The target was a TF-B3 domain-containing protein from Stephania.

Target sequence: MAETNYQGLLGEPDMPNRMRRAIDKLAINDENPTWVGSKKVLGNDSKVRLGRLVLPGESKLDELLRAEEKGRSVYTKMVDGDGEVWELDFNYWPSLKRYVFKREWAKILKKFGVETGWIVQIWCFRSTQNKPCFGVNVVNPLVNQNF

Starting binder sequence: MSKKELEELFRRRAKERLKRAFEKLKEKYKDELSDEEFQKIYNEIVSGMFENLQGEELETEEDVQDMVDLYEEVYVEEAEKKIRKILKSR

This is the structural model for those sequences.
Amino acid sequence: MAETNYQGLLGEPDMPNRMRRAIDKLAINDENPTWVGSKKVLGNDSKVRLGRLVLPGESKLDELLRAEEKGRSVYTKMVDGDGEVWELDFNYWPSLKRYVFKREWAKILKKFGVETGWIVQIWCFRSTQNKPCFGVNVVNPLVNQNF
Amino acid sequence: MSKKELEELFRRRAKERLKRAFEKLKEKYKDELSDEEFQKIYNEIVSGMFENLQGEELETEEDVQDMVDLYEEVYVEEAEKKIRKILKSR
Repeated sequence: MAETNYQGLLGEPDMPNRMRRAIDKLAINDENPTWVGSKKVLGNDSKVRLGRLVLPGESKLDELLRAEEKGRSVYTKMVDGDGEVWELDFNYWPSLKRYVFKREWAKILKKFGVETGWIVQIWCFRSTQNKPCFGVNVVNPLVNQNF
Repeated sequence: MSKKELEELFRRRAKERLKRAFEKLKEKYKDELSDEEFQKIYNEIVSGMFENLQGEELETEEDVQDMVDLYEEVYVEEAEKKIRKILKSR
């Protein structure tokens, strides 16, 4: 990833190799992850104290979730860009009509030093226990930006 | 500021911000939606908006501003979804 412009970070990127390899070990039947979308980190997504990321409402999640999973909480896993696996409380907030990543999102914030304005890139896959799991890559859009 | 004062500040700023954002949406869609249709969408979107605020932790005015930004993003997106659904059904 030598070149990055801000607009190129909003579309479907190539998945980091270490993330892909970790997902292959967790996923059912070598299923390819499905691109969900990107999210620009807002001020409250970046606060370790709050420890959560609010997902976009126009994502493909409702198409990817089983009927019994929609609008409900699921304890599952997420894989970061380095291939490290984290515990995830995949939650739904009815008042905002948004899915939310909780539990160990705060650890991703700390590990990568995520700040407001960064981009989160999200994929979904099924685990061997048939739970929705996620690949979550964080990118600083200001790194390698041409001025 | 106390927690209660921060929550009041948030409610006031969020309402102000959403009003301004919705006026921009109204102008954007003025040839496609009547004032009555737009008002109905606005009322539906803001109904219950603050009922679950207790799950949000506001400790500073910066937290208030960050939460206002979140609420604007969410509810403008929801309003545009409703608008697109109405226009598609015509």

All structures and binding effects described here came from computational prediction, not from laboratory measurement.

The first variant changed binder valine 74 to tryptophan, and it was predicted to bind worse than the parent sequence. In helix 3, Val74 had packed against target Leu96. The larger ring kept that contact and reached target Arg98, but the binder's Tyr75 lost its hold on target Ser95 and Leu96, suggesting that the bulk disturbed its neighbor. Valine was retained.

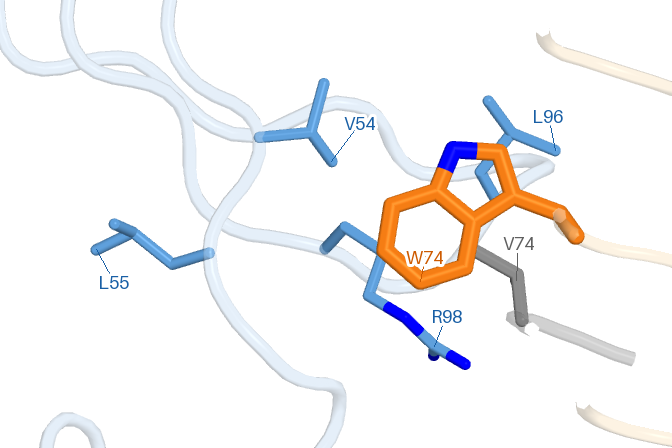
Valine 74 to tryptophan near target Val54, Leu55, Leu96 and Arg98, with the old side chain gray, the new one orange and target residues blue. These views use one predicted model apiece and draw its polar contacts as dashes; the text goes by what most predictions agree on, which may be fewer bonds.

Changing glutamate 59 to lysine seemed to help predicted binding, and the mutation entered the parent sequence. This loop glutamate had formed a salt bridge with target Arg49, whereas lysine made no lasting contact. Binder Leu70 moved from target Asn44 to Trp93, and Tyr75 lost its contacts. These changes did not readily explain the gain.

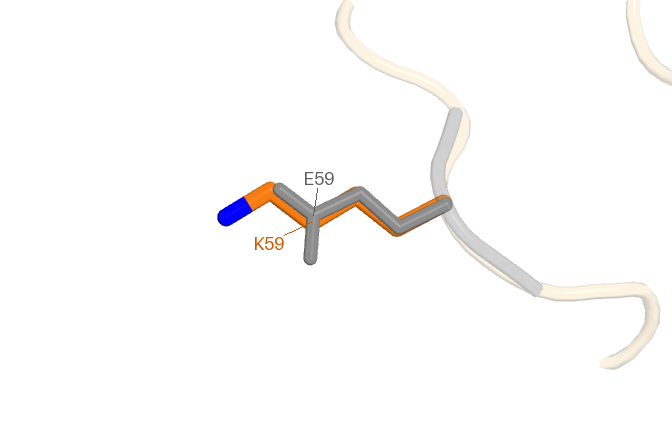
Glutamate 59 to lysine, with the old binder overlaid on the new pose and no target residue close enough to show.

Carrying glutamine 54 to proline, the binder was predicted to be stronger, and this variant became the parent sequence. Glutamine had made no stable contact from its loop, but proline packed against target Trp93. Binder Glu57 gained salt bridges with target Arg52 and Lys102 and also met Trp93, although Leu70 left that ring and Glu77 lost its bridge to target Arg98. Proline restricts the backbone and may have held the loop in a useful shape.

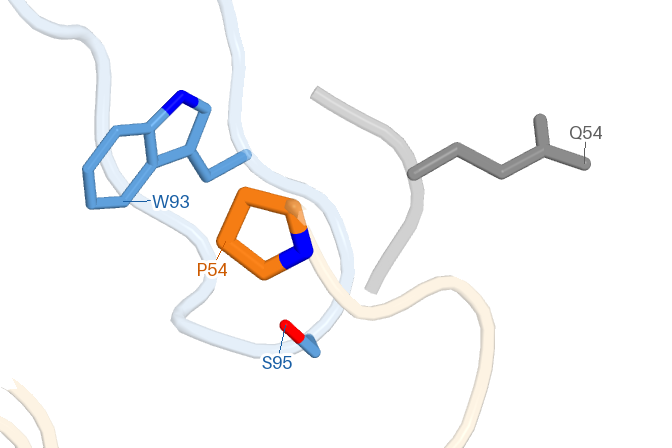
Glutamine 54 to proline near target Trp93 and Ser95, with the old binder overlaid on the new pose.

Under the mutation of methionine 49 to glutamine, predicted affinity held steady. The loop methionine had only grazed target Ser95, and glutamine rested against target Lys97 instead. Neither contact appeared important, and methionine stayed.

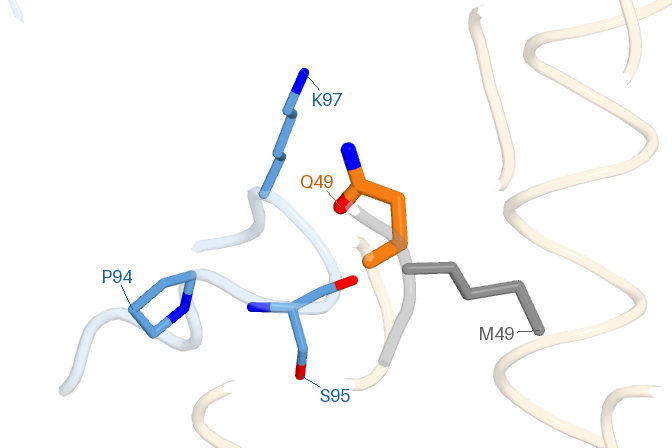
Methionine 49 to glutamine near target Pro94, Ser95 and Lys97.

Glycine 48 to glutamine was evaluated, and the predicted verdict was a large loss. Glycine had lain lightly against target Ser95, while glutamine found no steady partner. Further along the binder, Pro54 left target Trp93 and Glu57 lost its bridge to target Arg52. The loop may have needed a backbone conformation that glycine adopts most easily, and the mutation was dropped.

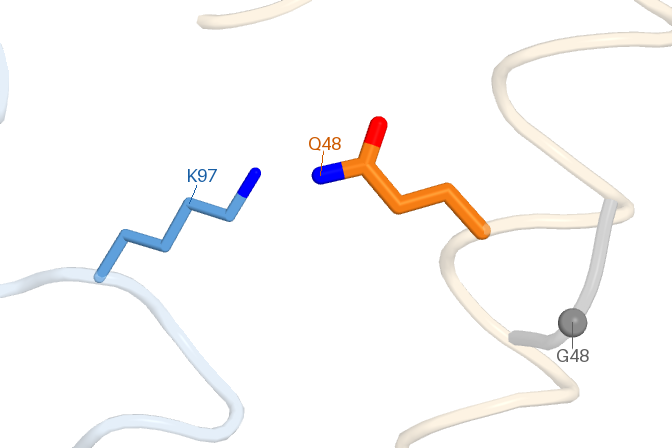
Glycine 48 to glutamine near target Lys97, with the old binder overlaid on the new pose.

The aspartate 35 to glutamate variant was predicted to bind about as well as the parent sequence. Neither acid engaged the target from helix 2, and the accompanying loss of contact between binder Glu73 and target Leu42 had little apparent cost. Aspartate was kept.

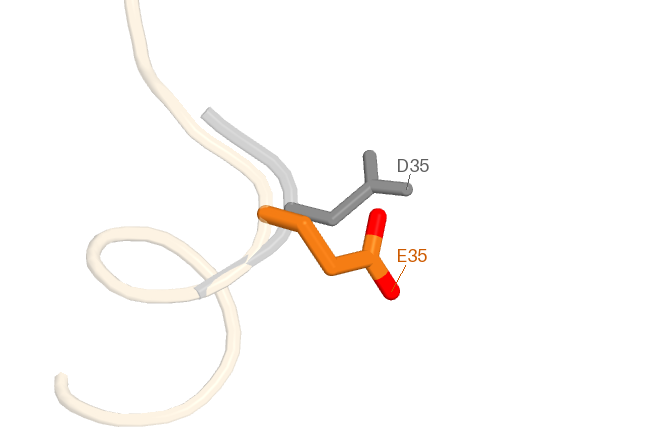
Aspartate 35 to glutamate, with no target residue close enough to show.

Changing proline 54 to tyrosine seemed to hurt predicted binding greatly. Tyrosine still packed on target Trp93 and added target Pro94, while binder Leu70 lost target Asn44. Since both glutamine and tyrosine fared worse than proline, backbone constraint probably mattered more here than contact area. Proline remained.

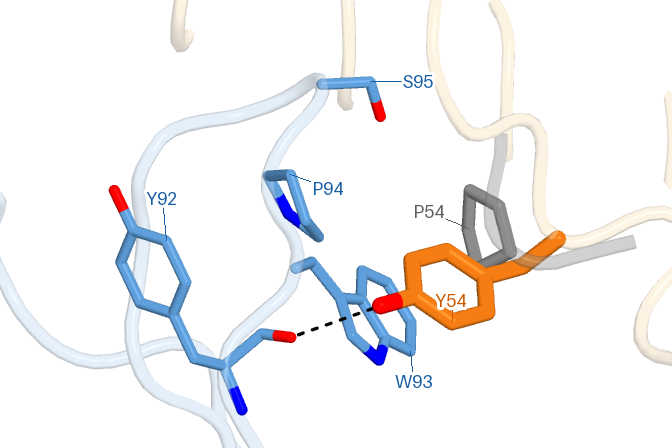
Proline 54 to tyrosine near target Tyr92, Trp93, Pro94 and Ser95.

Carrying leucine 70 to alanine, the binder was expected to be far weaker. From helix 3, leucine had packed against target Asn44, Val54 and Leu96, whereas alanine only brushed target Arg52, Trp93 and Leu96. The pose shifted, and binder Pro54 and Glu57 lost their respective contacts with Trp93 and Arg52. Leucine evidently served as a hydrophobic anchor and was retained.

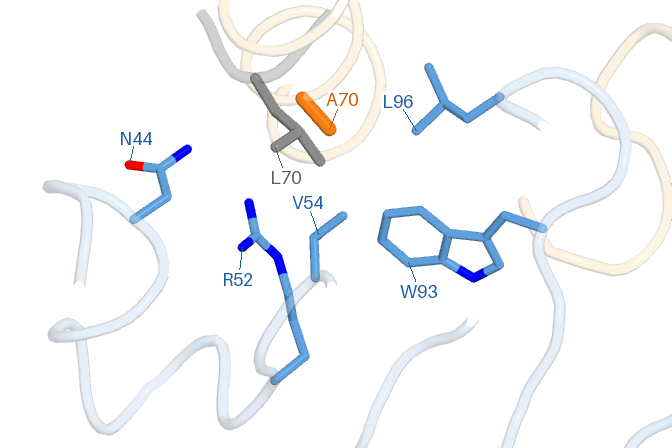
Leucine 70 to alanine near target Asn44, Arg52, Val54, Trp93 and Leu96.

Under the mutation of aspartate 63 to glutamine, computed affinity fell. The helix 3 aspartate had formed a salt bridge with target Arg49, and the neutral amide made no lasting contact in its place. The charge probably mattered, and aspartate stayed.

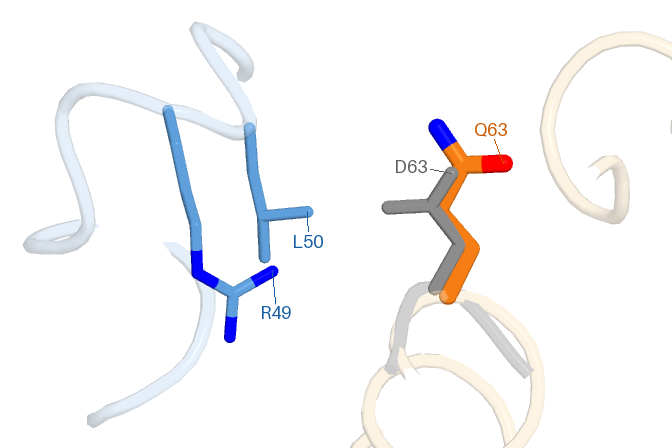
Aspartate 63 to glutamine near target Arg49 and Leu50.

Aspartate 66 to glutamate was assessed, with a large loss as the predicted verdict. Both acids bridged from helix 3 to target Lys47 and Arg49, but glutamate gave up a backbone hydrogen bond with target Asn44 and packing on target Leu50. Binder Lys81 also lost its bridge to target Glu58. One extra methylene apparently spoiled a close fit, so aspartate was kept.

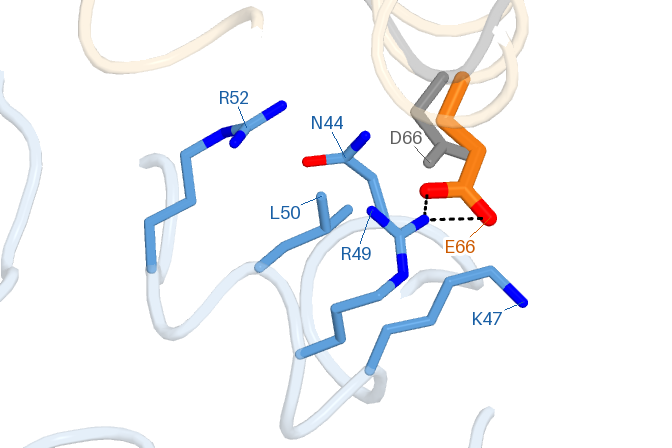
Aspartate 66 to glutamate near target Asn44, Lys47, Arg49, Leu50 and Arg52.

The glutamate 57 to alanine variant was predicted to bind worse and was set aside. Alanine lost the loop glutamate's salt bridges with target Arg52 and Lys102 and its packing on target Trp93, which binder Pro54 also left. Binder Glu56 took over Arg52 and Trp93, but this apparently did not compensate.

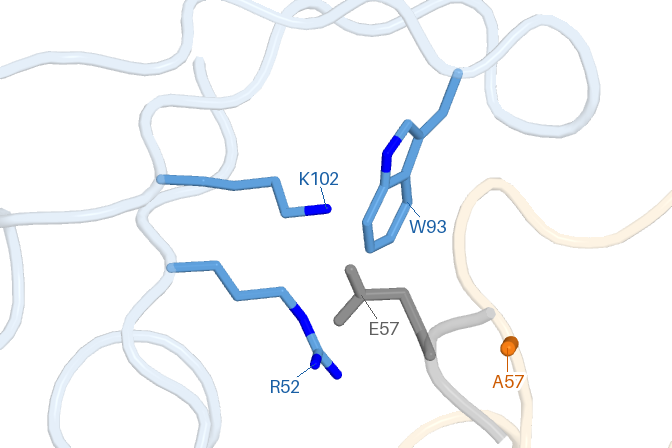
Glutamate 57 to alanine near target Arg52, Trp93 and Lys102.

Changing phenylalanine 22 to histidine seemed to help predicted binding, and the mutation joined the parent sequence. Neither residue contacted the target steadily from helix 1. Binder Leu70 regained target Trp93 and Glu77 regained its bridge to target Arg98, while Tyr71 and Tyr75 lost contacts with target Ser95. The effect was presumably indirect, perhaps through the positioning of helix 3.

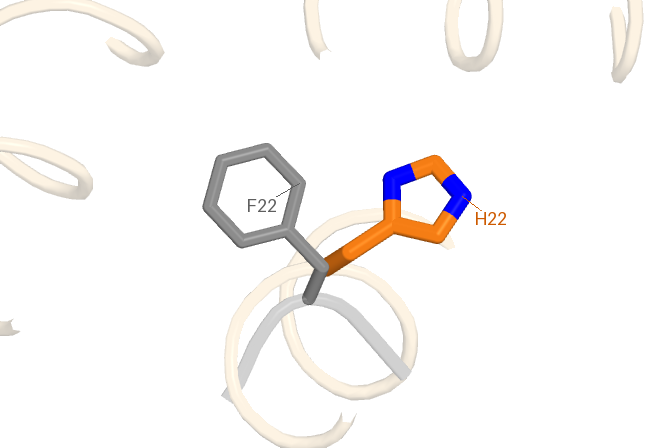
Phenylalanine 22 to histidine, with no target residue close enough to show.

Carrying glutamate 77 to glutamine, the binder was predicted to be about as strong as the parent sequence. A hydrogen bond to target Arg98 replaced the salt bridge, suggesting that a neutral polar group sufficed at this point on helix 3. Glutamate remained.

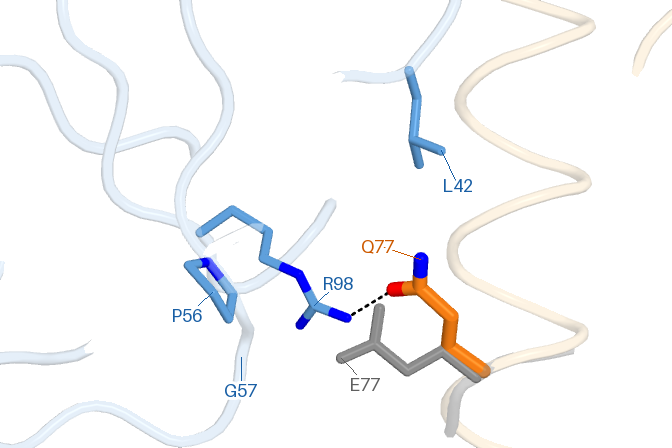
Glutamate 77 to glutamine near target Leu42, Pro56, Gly57 and Arg98.

Under the mutation of glutamate 57 to arginine, predicted affinity went down. Arginine kept none of the contacts with target Arg52, Trp93 and Lys102, and binder Glu56 again stepped in. As alanine had also weakened predicted binding, the missing acid could account for both results without invoking repulsion. Glutamate was retained.

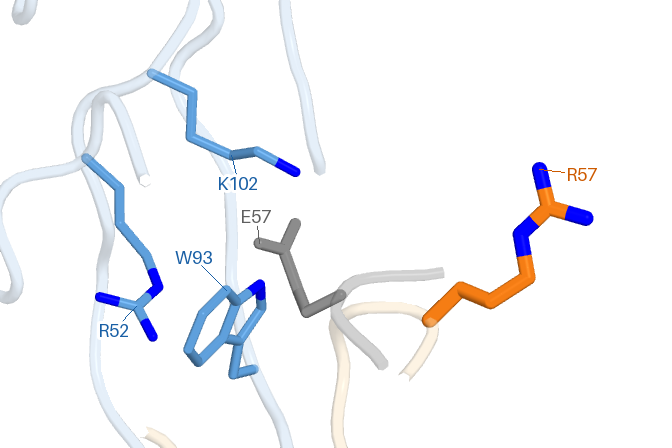
Glutamate 57 to arginine near target Arg52, Trp93 and Lys102.

Glutamate 78 to leucine was evaluated, and the predicted verdict was a loss. The helix 3 glutamate had formed a salt bridge with target Arg98, which leucine merely grazed. A hydrocarbon side chain could offer neither charge nor hydrogen bonds to the arginine, a likely reason for the decline. Glutamate stayed.

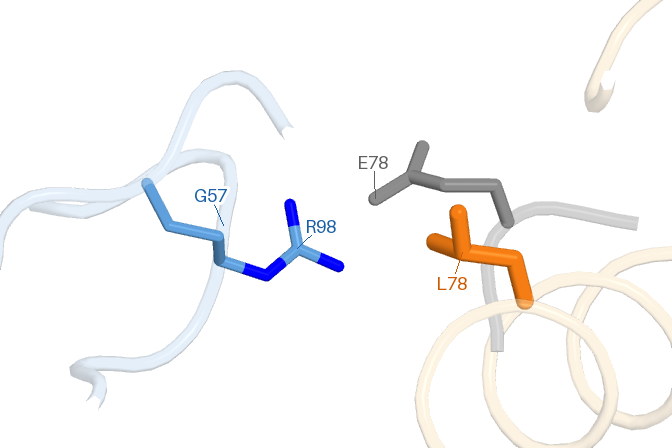
Glutamate 78 to leucine near target Gly57 and Arg98.

The glutamate 73 to tyrosine variant was predicted to bind about the same and was not adopted. Both side chains packed from helix 3 against target Leu42. Binder Asp66 gained packing on target Lys47 while Leu70 lost target Trp93, and the ring brought no evident net benefit.

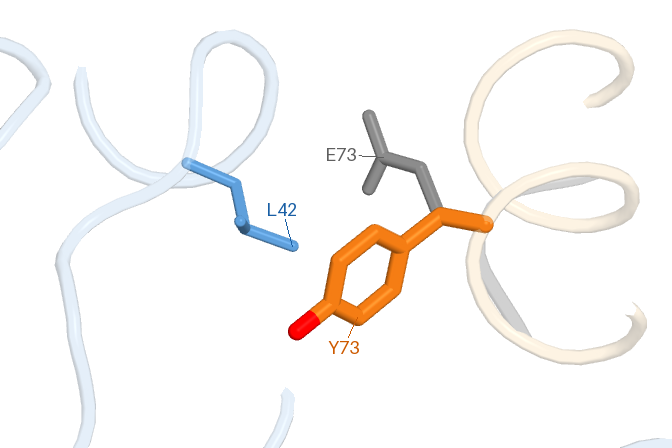
Glutamate 73 to tyrosine near target Leu42.

The best design combined glutamate 59 to lysine, glutamine 54 to proline and phenylalanine 22 to histidine. It was predicted to bind far better than the starting binder, with a confidently modelled interface.

Final binder sequence: MSKKELEELFRRRAKERLKRAHEKLKEKYKDELSDEEFQKIYNEIVSGMFENLPGEELKTEEDVQDMVDLYEEVYVEEAEKKIRKILKSR

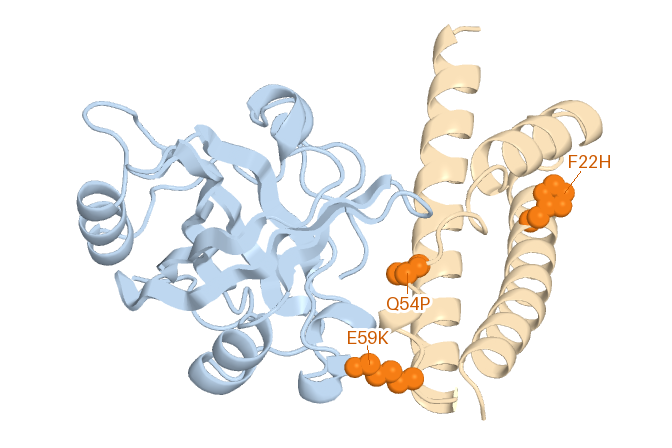
The final complex, with the target pale blue, the binder pale orange and side chains that differ from the start as orange spheres.

Overall, the predictions favored a hydrophobic center on helix 3, flanked by acids facing the target's basic residues. Binder Leu70 packed against target Asn44, Val54, Trp93 and Leu96, supported by Met67 on Trp93 and by Tyr71 and Val74 on Leu96. The favored acids were Glu57 for target Arg52 and Lys102, Asp63 for Arg49, the short Asp66 for Lys47 and Arg49, and Glu78 for Arg98. The binder loop did best with glycine at 48 and proline at 54, while His22 and Lys59 were preferred without steady target contact. Positions 35, 49, 73 and 77 tolerated the substitutions tried. The predictions argued against shrinking Leu70, placing a bulky ring at 54 or 74, replacing Gly48, lengthening Asp66, or removing the acids at 57, 63 and 78.